The target is shikimate kinase from Amycolatopsis, an enzyme of the pathway that makes aromatic amino acids. The binder is an antibody Fv, a VH and VL pair, with residues numbered sequentially along each chain. No structure or outcome here is measured: every effect comes from comparing how a structure prediction model rates the interfaces.

Target sequence: MTWDPFGTLHQALWIGGAPWTGKSTVARLLAERHGLTTYHHDDRARPGNPLPDDLPVGDQLTVMMAEFGNRFRCAVDDLRALTSPRPILAEGRGLRPELVAPLVDSPGRMVVLVPTELFRQHQLRHRPDGPAIPEQRTRLTRDRMLAAHAVRAARDLGIRVIEIDGKLDPAGVTDVVAEHFHAYLDFEVSER

Starting design, VH then VL: VH: EVQLVESGGGLVQPGGSLRLSCAASGFTFDQAFIHWVRQSPGKGLEWVARIFVLVDVTRYADSVKGRFTISADTSKNTAYLQMNSLRAEDTAIYYCSREYFIKLVRFDYWGQGTLVTVSS VL: DIQMTQSPILLSASVGDRVTITCRASQDIYKALAWYQQRTNGSPRLLIYSASNLQSGVPSRFSGSRSGTDFTLTISSLQPEDEADYYCQQALGLTVTFGAGTKVEIK

Here is the predicted structure of the unmutated complex.
Amino acid sequence: MTWDPFGTLHQALWIGGAPWTGKSTVARLLAERHGLTTYHHDDRARPGNPLPDDLPVGDQLTVMMAEFGNRFRCAVDDLRALTSPRPILAEGRGLRPELVAPLVDSPGRMVVLVPTELFRQHQLRHRPDGPAIPEQRTRLTRDRMLAAHAVRAARDLGIRVIEIDGKLDPAGVTDVVAEHFHAYLDFEVSER
Amino acid sequence: EVQLVESGGGLVQPGGSLRLSCAASGFTFDQAFIHWVRQSPGKGLEWVARIFVLVDVTRYADSVKGRFTISADTSKNTAYLQMNSLRAEDTAIYYCSREYFIKLVRFDYWGQGTLVTVSS
Amino acid sequence: DIQMTQSPILLSASVGDRVTITCRASQDIYKALAWYQQRTNGSPRLLIYSASNLQSGVPSRFSGSRSGTDFTLTISSLQPEDEADYYCQQALGLTVTFGAGTKVEIK
Repeated sequence: MTWDPFGTLHQALWIGGAPWTGKSTVARLLAERHGLTTYHHDDRARPGNPLPDDLPVGDQLTVMMAEFGNRFRCAVDDLRALTSPRPILAEGRGLRPELVAPLVDSPGRMVVLVPTELFRQHQLRHRPDGPAIPEQRTRLTRDRMLAAHAVRAARDLGIRVIEIDGKLDPAGVTDVVAEHFHAYLDFEVSER
Repeated sequence: EVQLVESGGGLVQPGGSLRLSCAASGFTFDQAFIHWVRQSPGKGLEWVARIFVLVDVTRYADSVKGRFTISADTSKNTAYLQMNSLRAEDTAIYYCSREYFIKLVRFDYWGQGTLVTVSS
Repeated sequence: DIQMTQSPILLSASVGDRVTITCRASQDIYKALAWYQQRTNGSPRLLIYSASNLQSGVPSRFSGSRSGTDFTLTISSLQPEDEADYYCQQALGLTVTFGAGTKVEIK
């Protein structure tokens, strides 16, 4: 039990997934509704090094996952050092189902938000920065691969995947996420 | 080449202690979980413990909880199983194995095992 | 804990036969199931992960499938080197559970 001395990591709730899903906004809204503290994992994408075109997909995933490992270690260290009477709500695309699942007592402690392909293409056409340059296209391709792998992993592990198609506003998506986490929120907030 | 080599097995009296080592090579040690799995003579496989090396998170089977401690030393690429309050039913071959979290590939590499005998 | 009920305990078959081994989980484990082979005096070897994915280097005569909480390992044409013990393993949640094992013998 020394690995989680305050129980904070054990109690945490996790939101992973892809860019353009409103994860940070959903986490903020959910935390405001239930008096939770949020942990925003560093999801600021930095330009990644291009992967060799001839590298098999499995080896590409290995390289990409290693890059997220050190960031995830930092998230775990931060969470285990915090004291909180309520679950901390952690969000970020680097919070992968493959990494989180071994830490939780139930797949119900995690949800993965991803855009539908149609919604993703809509967001790409309406980028505020204009058409993607080559370095941005490499990062967007990586993010798509990582998201697809996260969806497959989540489904294999029973972690809920919520597809974002733009029909719900952030409050509506927050309602869906709140329903998913319901068992962990009501018991801890029911005190007058 | 991925290799896992167990050591530290031997004969020990009931109530005694023993520490097993699992020396790892050929992969990035903190990208994996290290497991201990035991097999009593003529019996099936029984999972014992896991360490998520990256974040130093451990789990134990109920049969060993409170008696066994799994740990890792990343500077030596070695995992350990400290076994205390040993009982006759702990007699088994102890394997260490790697779980590769990146592909959800379960125990893809195993050591050759080390024998622990708990007997008067 | 999640229990894995494996059957049969012993299976005797001829070279060329189709062999089927089953495991049933006591609750939904989704696709978090693996199959292992252990030859006499050998260490276990991973055959199948995530219920149906063939591990690299494993012959294509091995396959895995899932129906709900029922999982099947199939050897499409048994070979002499397939004589071994076989184990299923779940890895959902905080602990790991193996099935009791199936001994496959060549007649």

The starting design settles on a surface built mainly from target helices, with a few loops at the rim. VH covers most of it. In CDR-H1, Asp30 forms a salt bridge with target Arg73 and Phe33 rests on target Pro102. In CDR-H2, the Arg50 side chain hydrogen-bonds to the backbone of Pro102, while Phe52, Leu54, Val55 and Val57 lie over a largely greasy stretch that includes target Trp3, Phe72, Val76 and Leu103. In CDR-H3, Phe101, Ile102 and Leu104 reach target Met65, Leu99 and Leu157. VL holds the far edge: Tyr30 and Leu92 touch target Leu157, Lys31 pairs with target Asp156, and Leu94 meets target Val104 and Asp105. This design is the first reference.

## Trial 1: L94Y in VL

Give a verdict on L94Y in VL: tighter, looser, or same binding?

About the same, by prediction, so the reference stays as it is. Leu94, in CDR-L3, lies against target Val104 and Asp105. Tyr94 keeps both neighbors and adds target His10, which it touches and hydrogen-bonds. Tyrosine is both aromatic and polar, so it plausibly suits this mixed patch as well as leucine does, without a visible advantage.

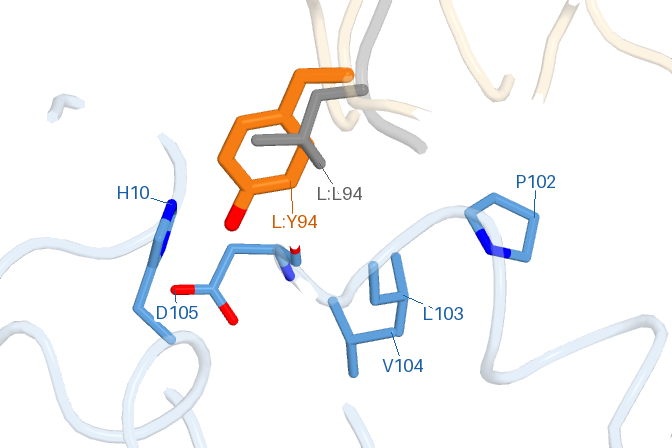
L94Y in VL, with the old side chain in gray, the new one in orange and target residues His10, Val104 and Asp105 among those in blue. Throughout, dashed lines are the polar contacts of just the one model drawn; the text follows the consensus of the predictions, so the two can differ.

## Trial 2: L54G in VH with L92F in VL

Does the variant carrying L54G in VH and L92F in VL weaken or strengthen the association of the binder with the target?

It is predicted to weaken it, by a large margin, and the reference is kept. VH Leu54, in CDR-H2, covers target Gly69 and Arg73, and its backbone hydrogen-bonds to Arg73. VL Leu92, in CDR-L3, touches target Leu157. With both substitutions the model no longer places the binder reliably, so there are no new contacts to compare. Glycine has no side chain to cover the helix, which may contribute, but the pair does not show which change matters more.

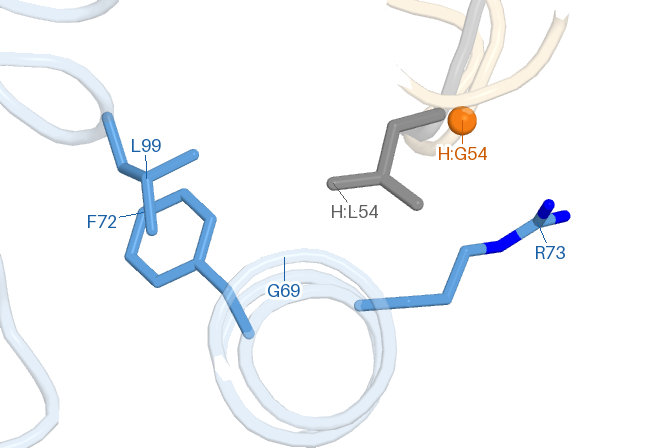
L54G in VH, shown near target residues Gly69, Phe72, Arg73 and Leu99.

## Trial 3: F101W in VH

Does F101W in VH confer improved recognition of the target?

Yes, recognition is predicted to improve, and this variant becomes the reference. Phe101, in CDR-H3, sits on target Met65 and Leu99. Trp101 holds both and extends to target Gly69 and Glu98. Elsewhere VH Gln31 picks up a hydrogen bond to target Asn70, while VL Lys31 gives up its salt bridge with target Asp156. The larger aromatic ring probably covers more of this surface.

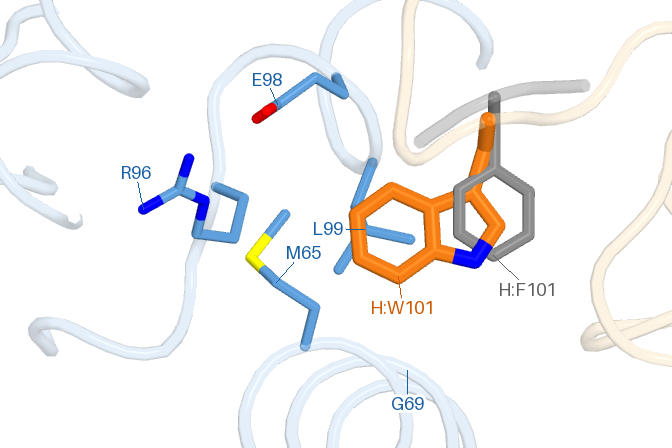
F101W in VH, with target residues Met65, Gly69, Glu98 and Leu99 among those drawn.

## Trial 4: W101L in VH

Does W101L in VH render the binder less effective at binding the target?

Yes, it is predicted to be less effective, and Trp101 stays in the reference. Leu101 touches only target Leu99, whereas Trp101 also reaches Met65, Gly69 and Glu98. The hydrogen bond between VH Gln31 and target Asn70 goes too. Leucine is greasy but smaller than tryptophan and not aromatic, so it likely leaves part of the surface uncovered.

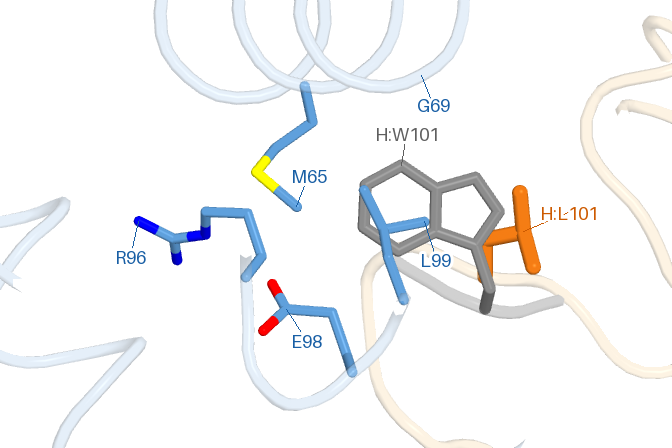
W101L in VH, with target residues Met65, Gly69, Glu98 and Leu99 among those drawn.

## Trial 5: V55A in VH with Y30T in VL

Give a verdict on V55A in VH together with Y30T in VL: tighter, looser, or same binding?

Much looser, the model predicts, so the reference is unchanged. VH Val55, in CDR-H2, touches target Phe72 and Val76; Ala55 keeps only Val76, though its backbone still hydrogen-bonds to target Arg80. VL Tyr30, in CDR-L1, rests on target Leu157 and Gly158; Thr30 trades that for hydrogen bonds to the backbone of target Arg155 and Asp156. VL Lys31 also loses its contacts with Asp156. Both new side chains are smaller, which may leave surface uncovered, but the two effects cannot be separated here.

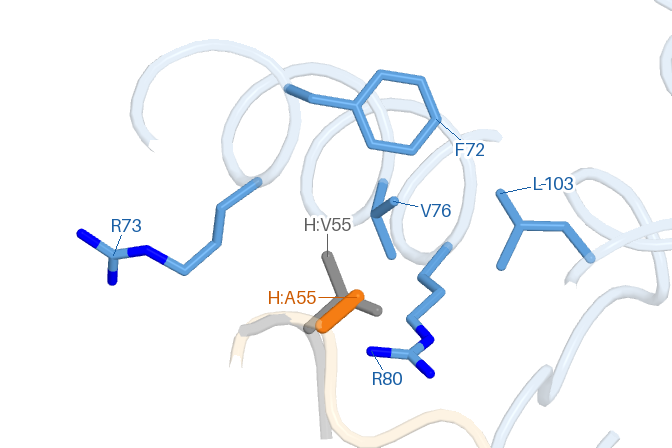
V55A in VH, shown with target residues Phe72, Val76 and Arg80 among those drawn.

## Trial 6: F33Y and W101F in VH

Does the variant carrying F33Y and W101F in VH weaken or strengthen the association of the binder with the target?

It is predicted to weaken it greatly, and neither substitution is carried forward. Tyr33 stays on target Pro102, just as Phe33 does. Phe101 keeps target Met65 and Leu99 but gives up Gly69 and Glu98. VL Lys31 also lets go of target Asp156. W101F simply restores the starting residue, and the drop looks larger than the plain gain that F101W brought. Tyr33 may therefore share the blame, though its contacts do not show how.

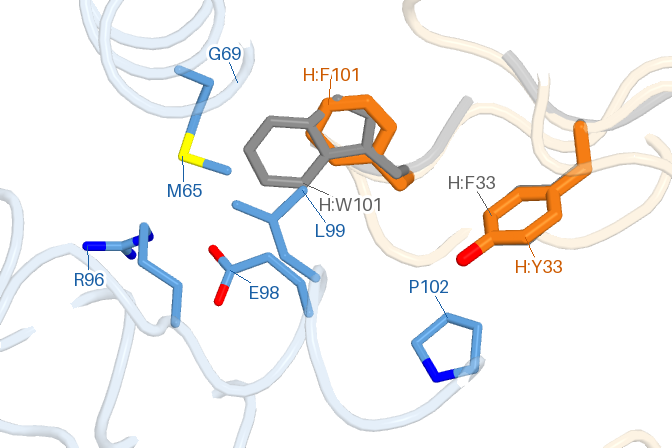
F33Y and W101F in VH, with target residues Met65, Gly69, Leu99 and Pro102 among those drawn.

## Trial 7: R106P in VH

Does R106P in VH confer improved recognition of the target?

No; predicted recognition is essentially unaffected, and the reference keeps Arg106. This CDR-H3 residue makes only marginal contact with target Leu157, and Pro106 makes no steady contact at all. Some contacts elsewhere vanish, including the hydrogen bond from VH Gln31 to target Asn70, at no visible cost. Arg106 probably contributes little because its charge has no partner on the target.

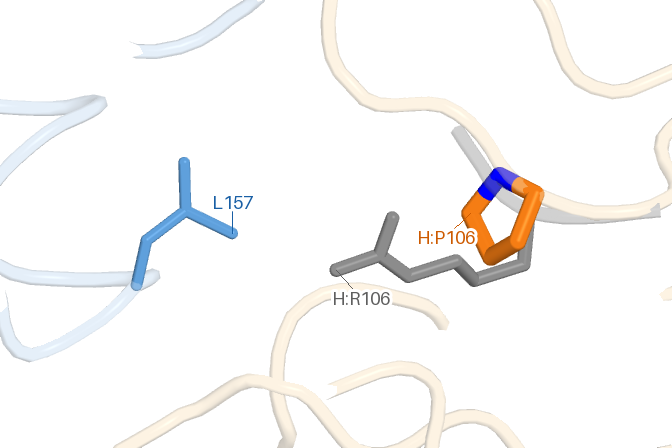
R106P in VH, shown beside target residue Leu157.

## Trial 8: F33I in VH with L94Y in VL

Does the combination of F33I in VH and L94Y in VL render the binder less effective at binding the target?

No, it is predicted to be more effective, and both substitutions enter the reference. Ile33 still rests on target Pro102, as Phe33 did. Tyr94 again keeps target Val104 and Asp105 and adds contact and a hydrogen bond with His10. VH Phe52 gains target Leu103 and VH Ile102 gains target Thr62, while the Gln31 hydrogen bond to Asn70 is lost. L94Y alone made no clear difference in the starting design, so F33I may matter here, but the pair leaves that open.

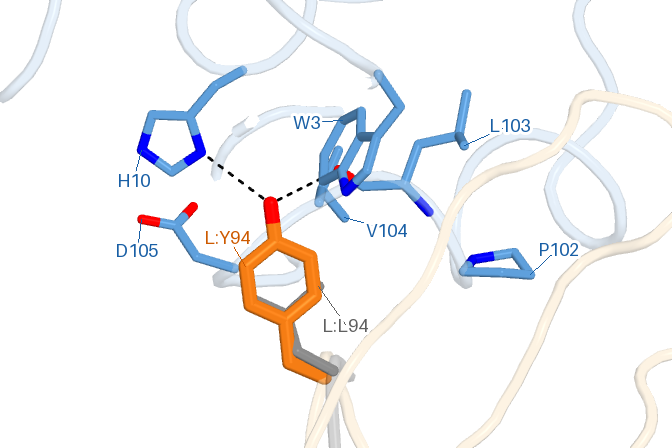
L94Y in VL, with target residues His10, Val104 and Asp105 among those drawn.

## Trial 9: V57L in VH with Y94L in VL

Give a verdict on V57L in VH together with Y94L in VL: tighter, looser, or same binding?

About the same, by prediction, and the reference stands. VH Leu57, in CDR-H2, touches target Trp3 and Leu103 exactly as Val57 does. VL Leu94 loses target His10 but keeps Val104 and Asp105. Nearby, VH Val55 moves its backbone hydrogen bond from target Arg80 to Trp3. Leucine and valine are both greasy, which probably explains why position 57 accepts either.

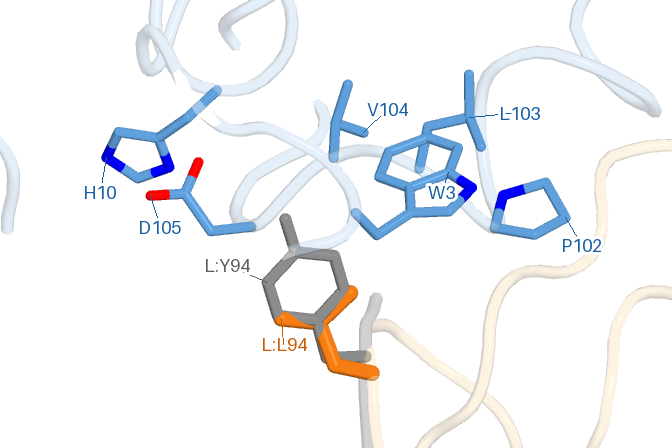
Y94L in VL, with target residues His10, Val104 and Asp105 among those drawn.

## Trial 10: L54Y and I102L in VH

Does the variant carrying L54Y and I102L in VH weaken or strengthen the association of the binder with the target?

It is predicted to weaken it severely, so the reference is retained. Leu54 sits on target Gly69 with a backbone hydrogen bond to Arg73, and Ile102, in CDR-H3, touches target Thr62 and Met65. In the variant, the model gives no dependable placement for either new residue. Tyr54 is bulkier and more polar than leucine and may fit poorly, but the effect of I102L is not isolated.

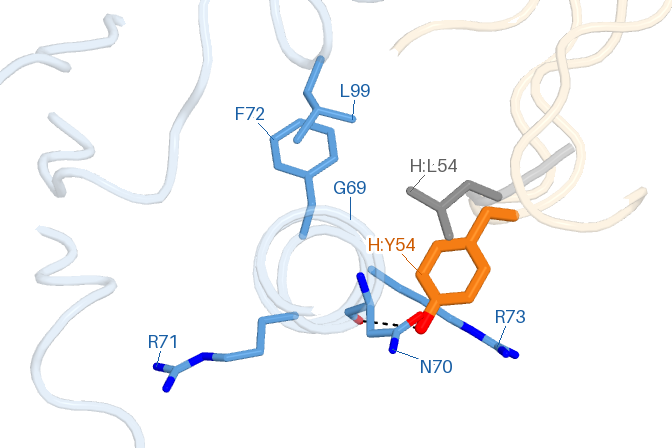
L54Y in VH, with target residues Gly69, Phe72, Arg73 and Leu99 among those drawn.

## Trial 11: T58E and R59W in VH

Do T58E and R59W in VH, made together, confer improved recognition of the target?

No; predicted recognition is practically unaffected, and neither change is kept. At the end of CDR-H2, Glu58 preserves the backbone hydrogen bond to target Trp3 and adds side-chain contact with it. Arg59 has only a glancing contact with target Met1, while Trp59 spreads over Met1, Trp3 and His10. The contacts do not explain why this extra coverage brings no benefit.

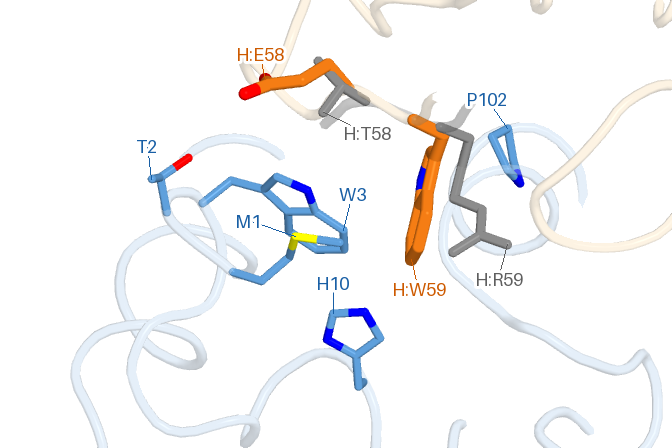
T58E and R59W in VH, with target residues Met1, Trp3 and His10 among those drawn.

## Trial 12: L54F in VH with Y30W in VL

Does the combination of L54F in VH and Y30W in VL render the binder less effective at binding the target?

Yes, it is predicted to be far less effective, and the reference holds. Phe54 keeps target Gly69 and the backbone hydrogen bond to Arg73, and adds Phe72 and Leu99. Trp30 keeps target Leu157 and Gly158 and adds Pro107. Yet VH Asp30 loses its salt bridge with target Arg73, and VH Ile102 loses Thr62. The larger rings may disturb the surrounding fit, though which one does so is unresolved.

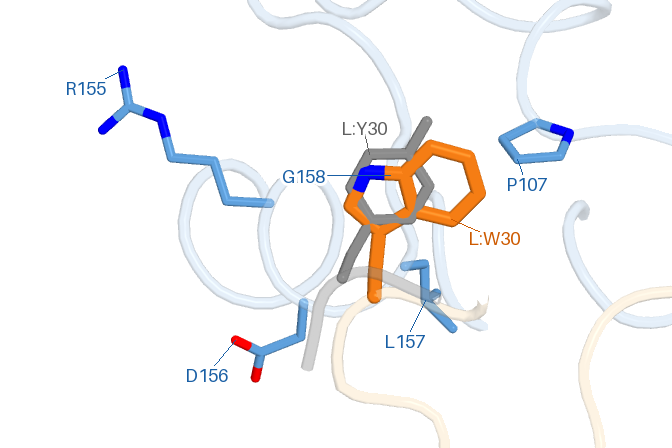
Y30W in VL, with target residues Pro107, Leu157 and Gly158 among those drawn.

## Trial 13: D30M and F52I in VH

Give a verdict on D30M and F52I in VH: tighter, looser, or same binding?

Looser, the model predicts, so both original residues remain in the reference. Asp30 forms a salt bridge with target Arg73; Met30 only grazes that residue. Phe52 spans target Leu99, Pro102 and Leu103, and Ile52 keeps Pro102 alone. Methionine carries no charge to pair with the arginine, a likely part of the loss, but the smaller side chain at position 52 may matter as well.

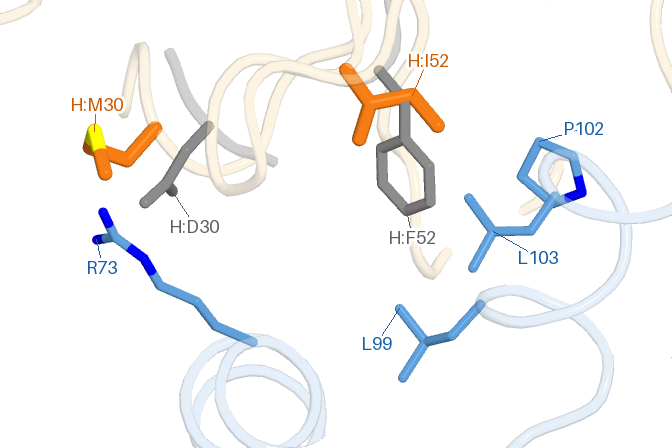
D30M and F52I in VH, shown with target residues Arg73, Leu99, Pro102 and Leu103.

## Trial 14: V57F and Y100N in VH

Does the variant carrying V57F and Y100N in VH weaken or strengthen the association of the binder with the target?

It is predicted to do neither to any clear degree, and the reference is unchanged. Phe57 touches target Trp3 and Leu103, the same pair that Val57 meets. Tyr100, in CDR-H3, has only a fleeting contact with target Thr62, and Asn100 has none that lasts. VH Val55 again swaps its backbone hydrogen bond from target Arg80 to Trp3. Position 57 probably tolerates phenylalanine because it too is hydrophobic.

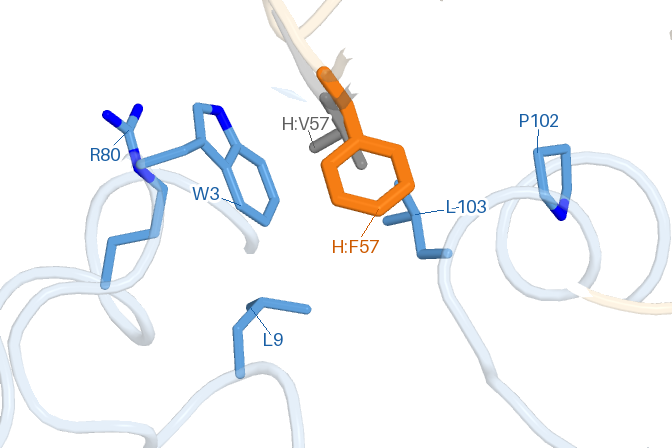
V57F in VH, with target residues Trp3, Arg80 and Leu103 among those drawn.

## Trial 15: Y30L and K31S in VL

Do Y30L and K31S in VL, made together, confer improved recognition of the target?

No; predicted recognition is about the same, and the reference keeps Tyr30 and Lys31. Tyr30 rests on target Leu157 and Gly158, while Leu30 meets them only lightly. Lys31 touches target Asp156 and shares a backbone-to-backbone hydrogen bond with it; Ser31 makes no steady contact. That so much contact goes without a visible penalty suggests that this edge adds little.

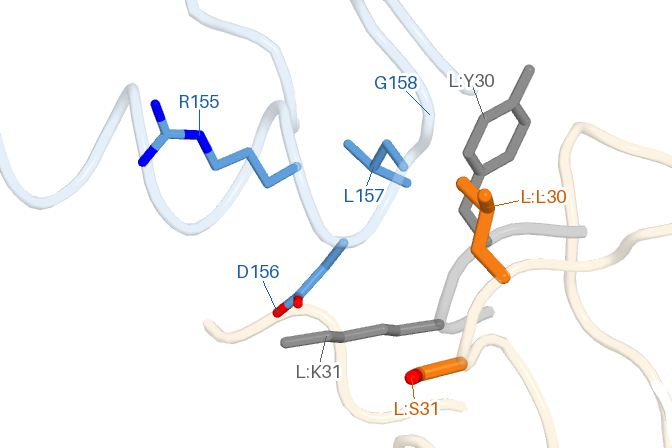
Y30L and K31S in VL, shown with target residues Arg155, Asp156, Leu157 and Gly158.

## Trial 16: T58I in VH

Does T58I in VH render the binder less effective at binding the target?

No; it is predicted to be about equally effective, and Thr58 stays in the reference. Ile58 keeps the backbone hydrogen bond to target Trp3 and lays its side chain against the same residue. The shared hydrogen bond comes from the backbone, which probably helps this position accept different side chains.

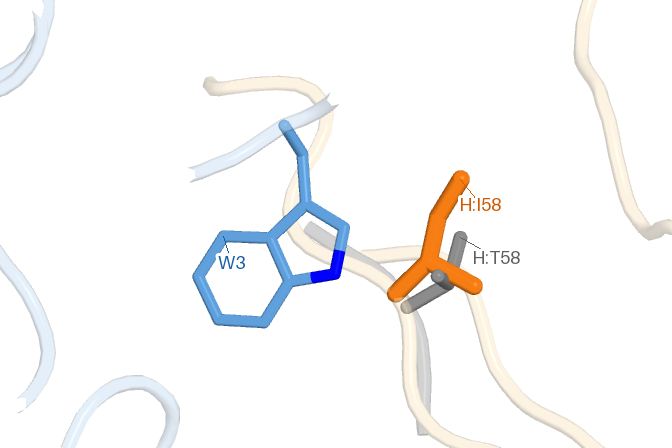
T58I in VH, shown beside target residue Trp3.

## Trial 17: I102V in VH with I29Y in VL

Give a verdict on I102V in VH together with I29Y in VL: tighter, looser, or same binding?

About the same, by prediction, and the reference is not replaced. VH Val102 keeps target Thr62 but loses Met65. VL Ile29, in CDR-L1, has a faint contact with target Asp156, and Tyr29 an equally faint one with Gly158. VL Lys31 no longer touches Asp156, though VL Ala32 now does. Valine is only slightly smaller than isoleucine and just as greasy, so the exchange is plausibly a mild one.

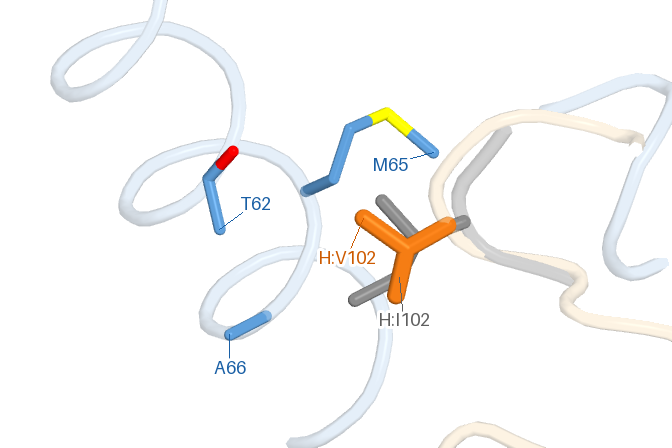
I102V in VH, shown with target residues Thr62, Met65 and Ala66.

## The final design

The best design is the reference set in trial 8. It carries F33I and F101W in VH and L94Y in VL, and it is predicted to bind far better than the starting design.

Final design, VH then VL: VH: EVQLVESGGGLVQPGGSLRLSCAASGFTFDQAIIHWVRQSPGKGLEWVARIFVLVDVTRYADSVKGRFTISADTSKNTAYLQMNSLRAEDTAIYYCSREYWIKLVRFDYWGQGTLVTVSS VL: DIQMTQSPILLSASVGDRVTITCRASQDIYKALAWYQQRTNGSPRLLIYSASNLQSGVPSRFSGSRSGTDFTLTISSLQPEDEADYYCQQALGYTVTFGAGTKVEIK

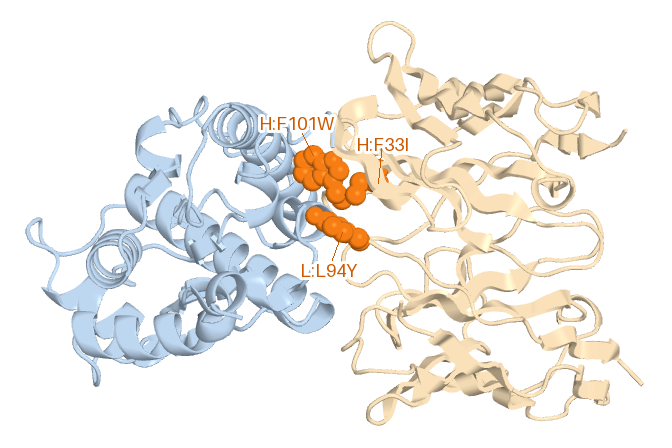
The whole final complex, with the target in pale blue, the binder in pale orange and the side chains that differ from the start as orange spheres.

## What this target wants from a binder

The predictions favor a VH-led interface with a broad aromatic residue at its center. Position 101 gives the clearest lesson: tryptophan beats phenylalanine and leucine in single-substitution trials, so a large ring over target Met65, Gly69 and Leu99 is worth keeping.

At VH position 54, leucine is the safest choice. Glycine, tyrosine and phenylalanine all coincide with large predicted losses, though always beside a second substitution. Similar doubt covers VH Val55, where alanine appears in a poor pair, and VH Asp30 and Phe52, which were changed only together. Keeping a negative charge opposite target Arg73 and a broad greasy side chain near Leu99, Pro102 and Leu103 is the cautious course. At VH position 33, isoleucine belongs to a favorable pair and tyrosine to a very unfavorable one, so a purely hydrophobic residue against Pro102 looks preferable.

Other positions are more forgiving. VH position 57 accepts valine, leucine or phenylalanine, and position 58 keeps its backbone hydrogen bond to target Trp3 whatever the side chain tried. VH position 102 seems to accept valine, while leucine there was tested only in a poor pair. In VL, position 94 takes leucine or tyrosine, and Tyr30 and Lys31 can be replaced by leucine and serine together at no visible cost.

What the predictions advise against is shrinking the side chain at VH position 101, disturbing Leu54, or trusting added contact by itself: Phe54 and Trp30 together touch more of the target, yet that variant is predicted to bind far worse.